Editing an Antibody Fv Against an HxlR-Type Domain Protein

The target was the HTH hxlR-type domain-containing protein from Herbaspirillum.

Target sequence: MPADAPARRRAPTGARTPHQASLQECPVARTLQLIGEWWTVLIVRDAFSGLTRFDQFRRSLDISPAILTKRLQALVDAGIMVRRRYNEHPPRDEYLLTESGRALRPVIAALRDWGEQHFGREQLEAEEQEHAQACVARR

Starting antibody Fv, heavy chain (HC) then light chain (LC), each numbered sequentially: VH: QVKLVESGGGVVQPGRSLRLSCEASGFTFSDYDMHWVRQAPGKGLEWVAVIFKKGDIEYYADSVKGRFTISRDNSKNTVFMQMDSLRAEDTAVYYCHRYDLWRDGYFDYWGQGTLVTVSS VL: DIQMTQSPSTLSASVGDRVTITCRASQSIFNYLAWYQQKAGKAPKLLIYKASDLESGVPSRFSGSGSETDFTLTISSLQPDDVATYYCQQYLMLPLTFGQGTKVEIK

Everything that follows is computed, not measured: the interfaces were modelled, and the binding effects were predicted from those models.

1. The first design put three edits on the starting template: HC Arg98Lys + LC Phe30Lys + LC Leu94Arg. It was predicted to bind worse, so the template stayed as it was. HC Arg98, in CDR-H3, had no steady target contact before or after. LC Phe30, in CDR-L1, had rested against target Arg102 and Ala103, and Lys30 lost both. LC Leu94, in CDR-L3, kept its backbone pairing with target Phe48 as arginine, and its new side chain also hydrogen-bonded to the backbone of target Ser49. A likely weak point was Lys30, which put a positive charge where an aromatic ring had covered target Arg102, though the three edits were not separated.

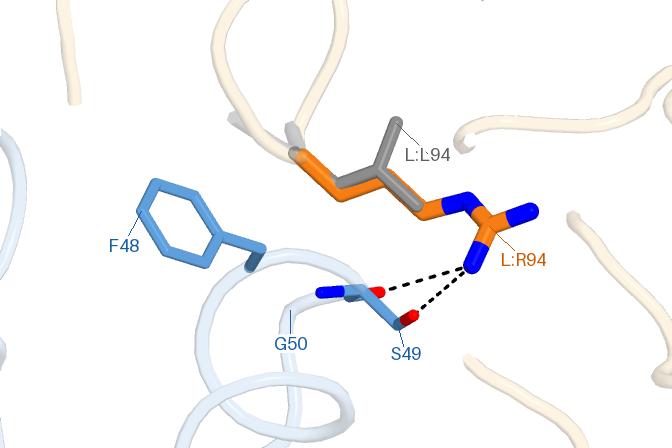
Close-up of LC Leu94Arg, old side chain gray and new one orange, with target residues Phe48, Ser49 and Gly50 in blue. Dashes in these pictures mark polar contacts in a single prediction; only those that persist from model to model count as bonds in the text.

2. Next came HC Phe52Arg + LC Tyr32Glu + LC Met93Leu, again on the starting template. Predicted affinity was lower, and the template did not change. HC Phe52, in CDR-H2, had sat against target Ser49 and Leu51; Arg52 kept Leu51 and hydrogen-bonded to target Ser60. LC Glu32, in CDR-L1, formed a salt bridge with target Arg105, which the original tyrosine had only covered. LC Leu93, in CDR-L3, held the same neighbors as methionine, target Phe48 and Arg102. But the whole pose shifted, and HC Asp100 lost its salt bridge with target Arg112. That lost charge pair may explain part of the drop, but the edits cannot be ranked against one another.

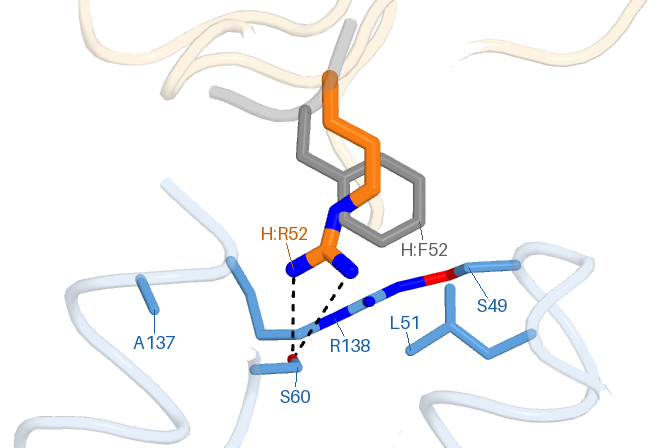
Close-up of HC Phe52Arg, with target residues Ser49, Leu51, Ser60, Ala137 and Arg138 drawn.

3. The third design combined HC Asp31Ser + HC Phe52Arg + HC Tyr106Glu. Predicted binding was stronger, and all three edits were carried into the template. In CDR-H1, Asp31 had made no steady contact; Ser31 lay against target Glu125 and hydrogen-bonded to target Glu128. In CDR-H2, Arg52 gave up the phenylalanine's contacts with target Ser49 and Leu51 for a hydrogen bond to Ser60. In CDR-H3, Tyr106 had been idle, whereas Glu106 formed a salt bridge with target Arg121. Nearby, HC Tyr32 gained hydrogen bonds to target Arg121 and Glu125. A plausible reason is better charge matching, since an acidic Asp31 would suit neither target glutamate. The gain belongs to the set, not to any one edit.

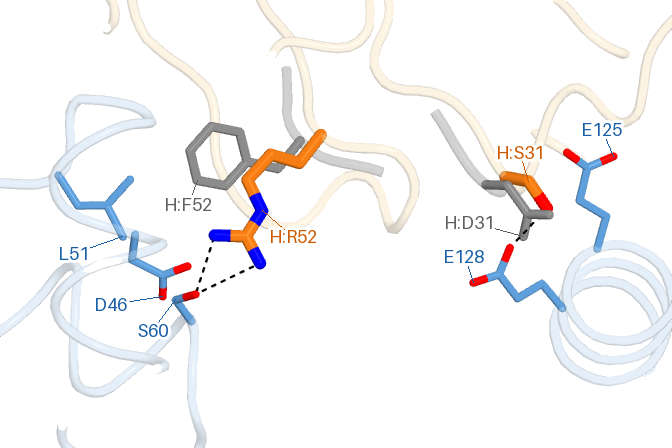
Close-up of HC Phe52Arg and HC Asp31Ser, the old binder laid onto the new pose, with target residues Asp46, Leu51, Ser60, Glu125 and Glu128 drawn.

4. A single edit followed in CDR-H3: HC Leu101Thr. This design was predicted to bind worse than the template, which was kept. Leu101 had pressed against target Phe48 while its backbone hydrogen-bonded to target Arg105. Thr101 kept the backbone bond but lost the contact with Phe48. Here the edit stood alone, so the comparison is clean: threonine is smaller and more polar than leucine, and probably a poorer partner for an aromatic ring.

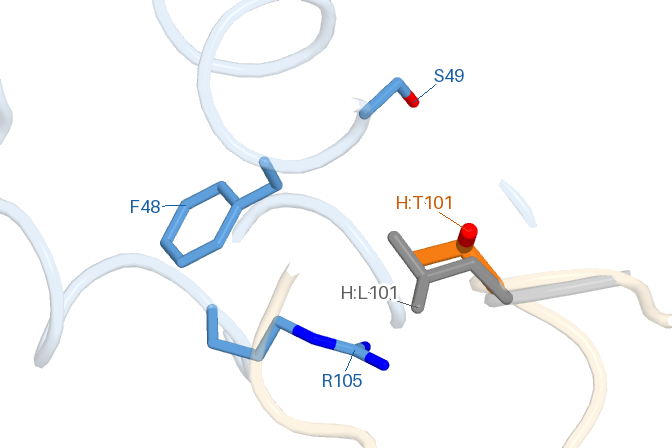
Close-up of HC Leu101Thr, with target residues Phe48, Ser49 and Arg105 drawn.

5. Three CDR-H3 edits came together in HC Asp100Gln + HC Leu101Trp + HC Glu106Asp. Predicted affinity was far lower, and the template stood. Trp101 actually touched more of the target than leucine had, reaching Arg45, Phe48, Arg105 and Ile108 and hydrogen-bonding to Ser49. The flanking positions fared differently. Gln100 lost the salt bridge with target Arg112, and Asp106, one carbon shorter than glutamate, lost the one with target Arg121. HC Tyr32 and Ser31 also dropped hydrogen bonds. Neutral Gln100 could not replace the charge pair with Arg112, which may have contributed, but the bulk of Trp101 cannot be ruled out.

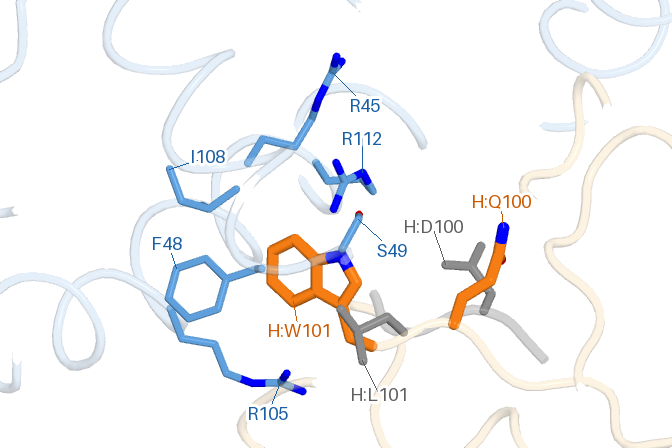
Close-up of HC Leu101Trp and HC Asp100Gln, with target residues Arg45, Phe48, Ser49, Arg105, Ile108 and Arg112 drawn.

6. The next design spread its edits over both chains: HC Lys53Phe + LC Gln27Leu + LC Tyr32Met. It was expected to reduce affinity, and the template was retained. HC Lys53, in CDR-H2, had formed a salt bridge with target Glu128; Phe53 touched nothing steadily. In CDR-L1, Gln27 had hydrogen-bonded to target Arg102, while Leu27 only lay against it. Also in CDR-L1, Tyr32 had covered target Arg105 and Pro106, and Met32 kept only Arg105. One possible cause is that leucine's side chain cannot hydrogen-bond as glutamine's did, but the design does not isolate it.

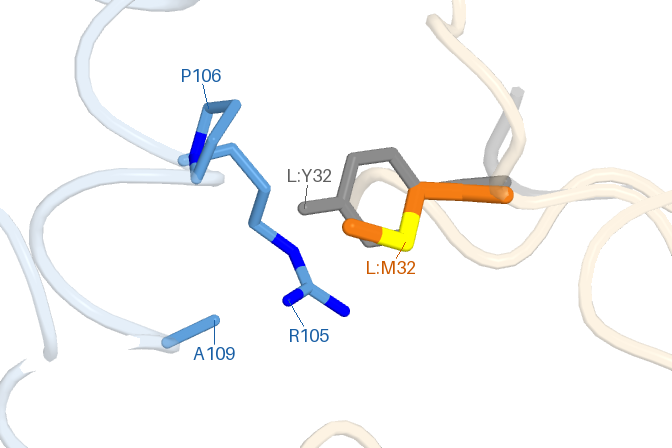
Close-up of LC Tyr32Met, with target residues Arg105, Pro106 and Ala109 drawn.

7. Design seven made one edit, HC Tyr59Leu, in CDR-H2. It was predicted to bind better, and Leu59 joined the template. The contact looked the same on both sides of the edit: tyrosine had rested against target Gly50, and so did leucine. The listed contacts therefore do not explain the gain. It may be that a smaller, fully nonpolar side chain simply sits more easily beside a glycine, but that is a guess.

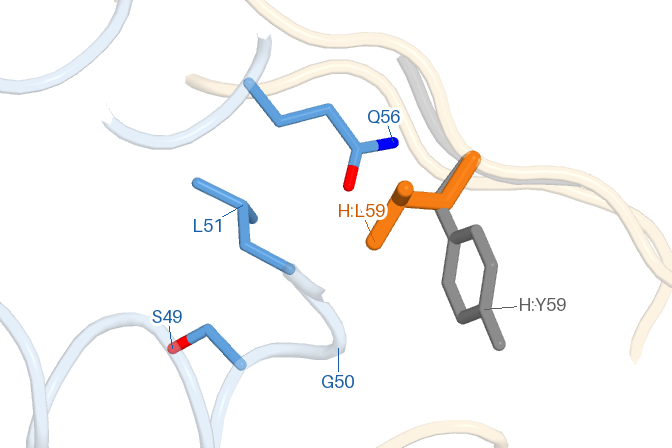
Close-up of HC Tyr59Leu, with target residues Ser49, Gly50, Leu51 and Gln56 drawn.

8. HC Glu106Lys returned to CDR-H3 and reversed the charge there. Predicted affinity was essentially unchanged, and the template kept its glutamate. On paper this looked costly. Glu106 had held a salt bridge with target Arg121, and Lys106 had no steady contact; HC Thr28 and Ser31 in CDR-H1 also lost contacts with target Glu125, and Thr28 with Gln129. The contacts do not explain why so little changed. They do warn against assuming that every modelled salt bridge matters much to the prediction.

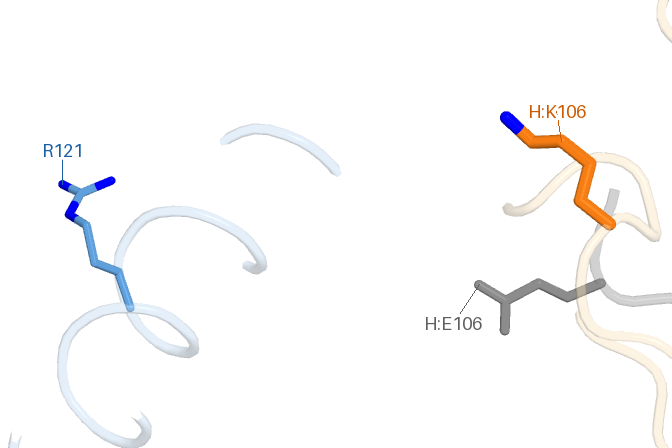
Close-up of HC Glu106Lys, with target residue Arg121 drawn.

9. On the light chain, LC Leu94Lys was tried alone in CDR-L3. The prediction was about level with the template, which did not change. Lys94 preserved both the backbone pairing with target Phe48 and the contact with target Ser49. Elsewhere, HC Arg103 lost its salt bridge with target Glu125 and its contact with Arg112. The likely reason for the small effect is that the backbone does much of the work at position 94, and the backbone did not change.

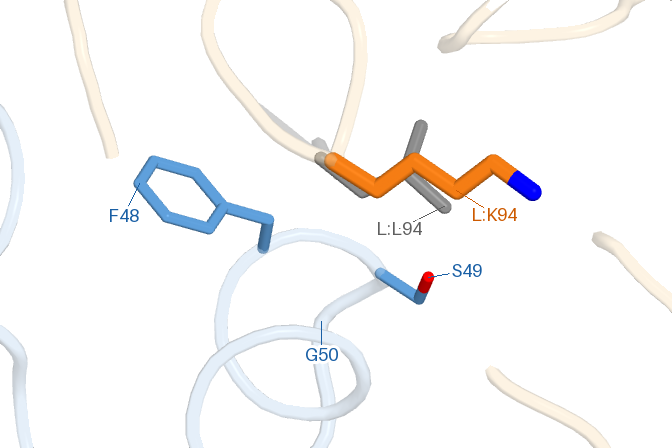
Close-up of LC Leu94Lys, with target residues Phe48, Ser49 and Gly50 drawn.

10. The tenth design joined HC Leu59Gly + HC Leu101Glu + LC Tyr91Val. Predicted binding was far weaker, and the template held. In the template, HC Leu59 lay beside target Gly50, HC Leu101 against target Phe48, and the backbones of HC Leu101 and LC Tyr91, in CDR-L3, both hydrogen-bonded to target Arg105. The edited complex could not be modelled with confidence, so its new contacts cannot be read. A charged Glu101 would be a poor match for the ring of Phe48, which is one possible reason among three edits.

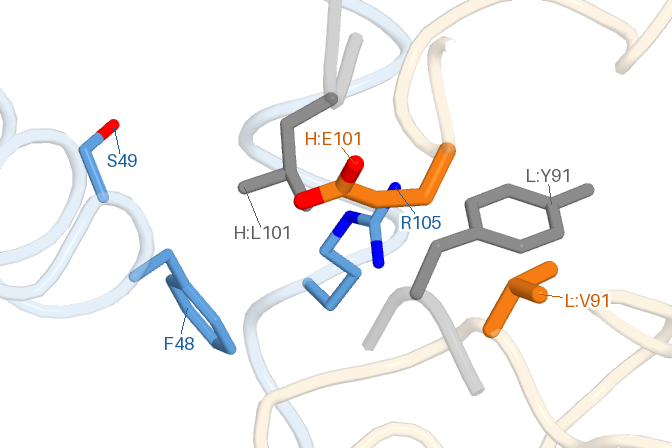
Close-up of HC Leu101Glu and LC Tyr91Val, with target residues Phe48, Ser49 and Arg105 drawn.

11. HC Asp56Gly, in CDR-H2, removed a side chain altogether. It made next to no difference to predicted affinity, and Asp56 remained in the template. Asp56 had reached target Arg59 through a backbone hydrogen bond, and Gly56 made the same bond. Neighboring HC Ile57 also picked up target Ser60. Since the recurring contact came from the backbone, losing the side chain probably cost little.

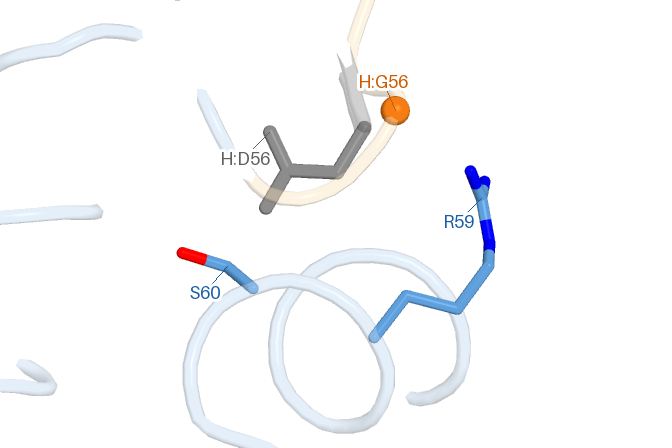
Close-up of HC Asp56Gly, with target residues Arg59 and Ser60 drawn.

12. Then came HC Ser31Tyr + HC Asp56Thr + LC Tyr32Ser. This design was predicted to bind much worse, leaving the template in place. HC Tyr31 still lay against target Glu125 but lost the hydrogen bond to target Glu128. HC Thr56 kept only a marginal contact with target Arg59, and LC Ser32 a marginal one with target Arg105. HC Lys54 gained a salt bridge with Glu128, which evidently did not compensate. Serine is too small to cover Arg105 as tyrosine did, a probable contributor, although the larger Tyr31 may have disturbed CDR-H1 as well.

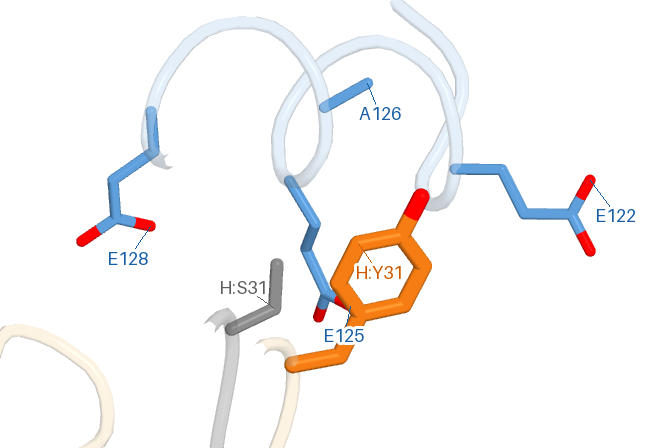
Close-up of HC Ser31Tyr, with target residues Glu122, Glu125, Ala126 and Glu128 drawn.

13. LC Leu94Ile tested another nonpolar side chain in CDR-L3. Predicted binding was neither clearly stronger nor clearly weaker, so leucine stayed in the template. Ile94 kept the backbone pairing with target Phe48 and the contact with Ser49, and added target Gly50. HC Arg103 again lost its salt bridge with target Glu125. The two side chains are equal in size and similar in character, which fits the flat result.

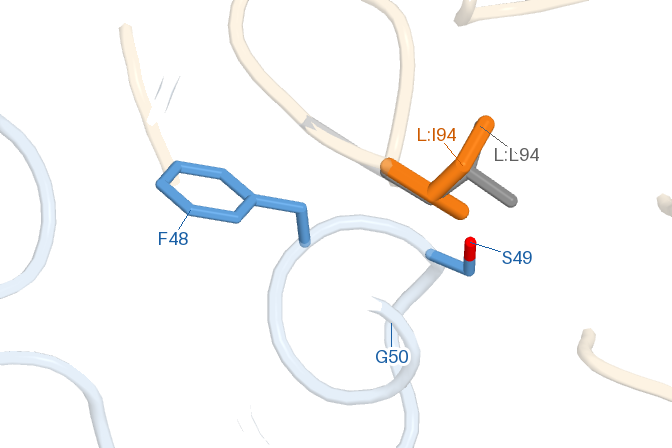
Close-up of LC Leu94Ile, with target residues Phe48, Ser49 and Gly50 drawn.

14. In CDR-H2, HC Lys53Gly was made on its own. Predicted affinity came out about the same, and the template kept Lys53. Lysine had formed a salt bridge with target Glu128; glycine, with no side chain to offer, made no steady contact. That salt bridge therefore appears to add little to the prediction, perhaps because a long, flexible lysine is costly to hold in place.

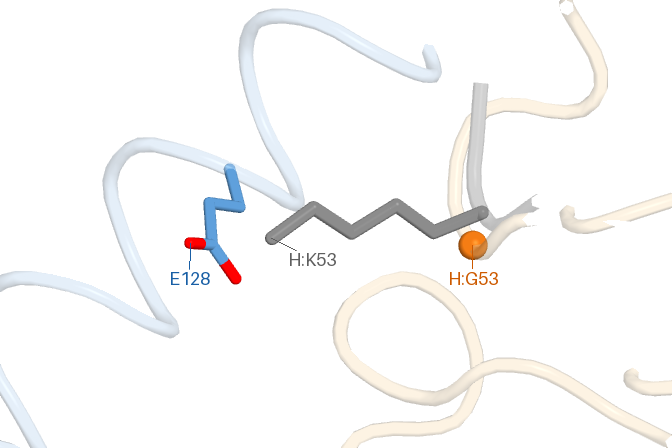
Close-up of HC Lys53Gly, with target residue Glu128 drawn.

15. Design fifteen carried HC Ile57Leu + HC Leu59Tyr + HC Arg103Tyr. Predicted affinity fell a long way, and the template was unchanged. In CDR-H2, Leu57 kept target Leu51 but exchanged Gln56 and Arg59 for Ser60, while Tyr59, the original residue, still met target Gly50. In CDR-H3, Arg103 had formed salt bridges with target Glu116 and Glu125; Tyr103 only lay against target Arg121. Tyrosine carries no positive charge to pair with those glutamates, which probably hurt, but the share of each edit is unknown.

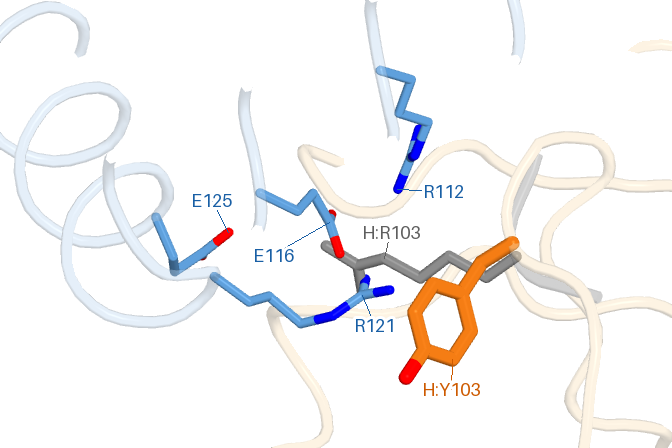
Close-up of HC Arg103Tyr, with target residues Arg112, Glu116, Arg121 and Glu125 drawn.

The best design overall was the seventh, carrying HC Asp31Ser + HC Phe52Arg + HC Tyr59Leu + HC Tyr106Glu. It was predicted to bind far better than the starting Fv.

Best design, HC then LC: VH: QVKLVESGGGVVQPGRSLRLSCEASGFTFSSYDMHWVRQAPGKGLEWVAVIRKKGDIELYADSVKGRFTISRDNSKNTVFMQMDSLRAEDTAVYYCHRYDLWRDGEFDYWGQGTLVTVSS VL: DIQMTQSPSTLSASVGDRVTITCRASQSIFNYLAWYQQKAGKAPKLLIYKASDLESGVPSRFSGSGSETDFTLTISSLQPDDVATYYCQQYLMLPLTFGQGTKVEIK

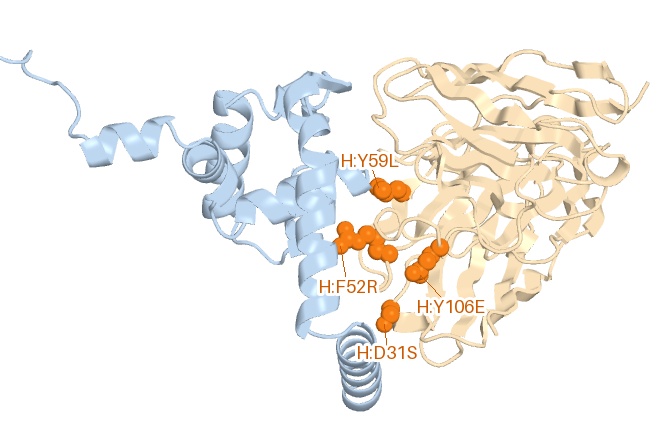
The whole final complex, target pale blue and binder pale orange, with the side chains that differ from the start shown as orange spheres.

What did this target want from a binder, as far as the predictions go? At the center they favored a nonpolar side chain at HC 101: leucine against target Phe48 beat threonine in a clean comparison, and the designs with tryptophan or glutamate there also did worse, though in company. Beside it, HC Trp102 had the broadest set of contacts, from target Arg45 to Arg112, and was never edited, so keeping it is the cautious choice. At HC 59, leucine was favored over tyrosine next to target Gly50.

Charge should match the target's patches. The predictions leaned toward an acid at HC 100 facing target Arg112 and an arginine at HC 103 facing target Glu116 and Glu125, but both were only edited in groups. Arg52 and Ser31 arrived in a winning set, and Arg52 also appeared in a losing one, so their individual worth is open. Glu106 came with that winning set too, yet lysine did about as well there.

On the light chain, an aromatic residue at 32 over target Arg105, Phe30 over Arg102 and Ala103, and Gln27 hydrogen-bonded to Arg102 all looked worth keeping, again with the doubt that comes from grouped edits. HC 53, HC 56 and LC 94 tolerated single changes, which makes them reasonable places to adjust other properties. The things to avoid were polar or charged replacements at HC 101, the loss of several charge pairs at once, and trust in contact counts alone: Trp101 touched more of the target, in a design predicted to bind far worse.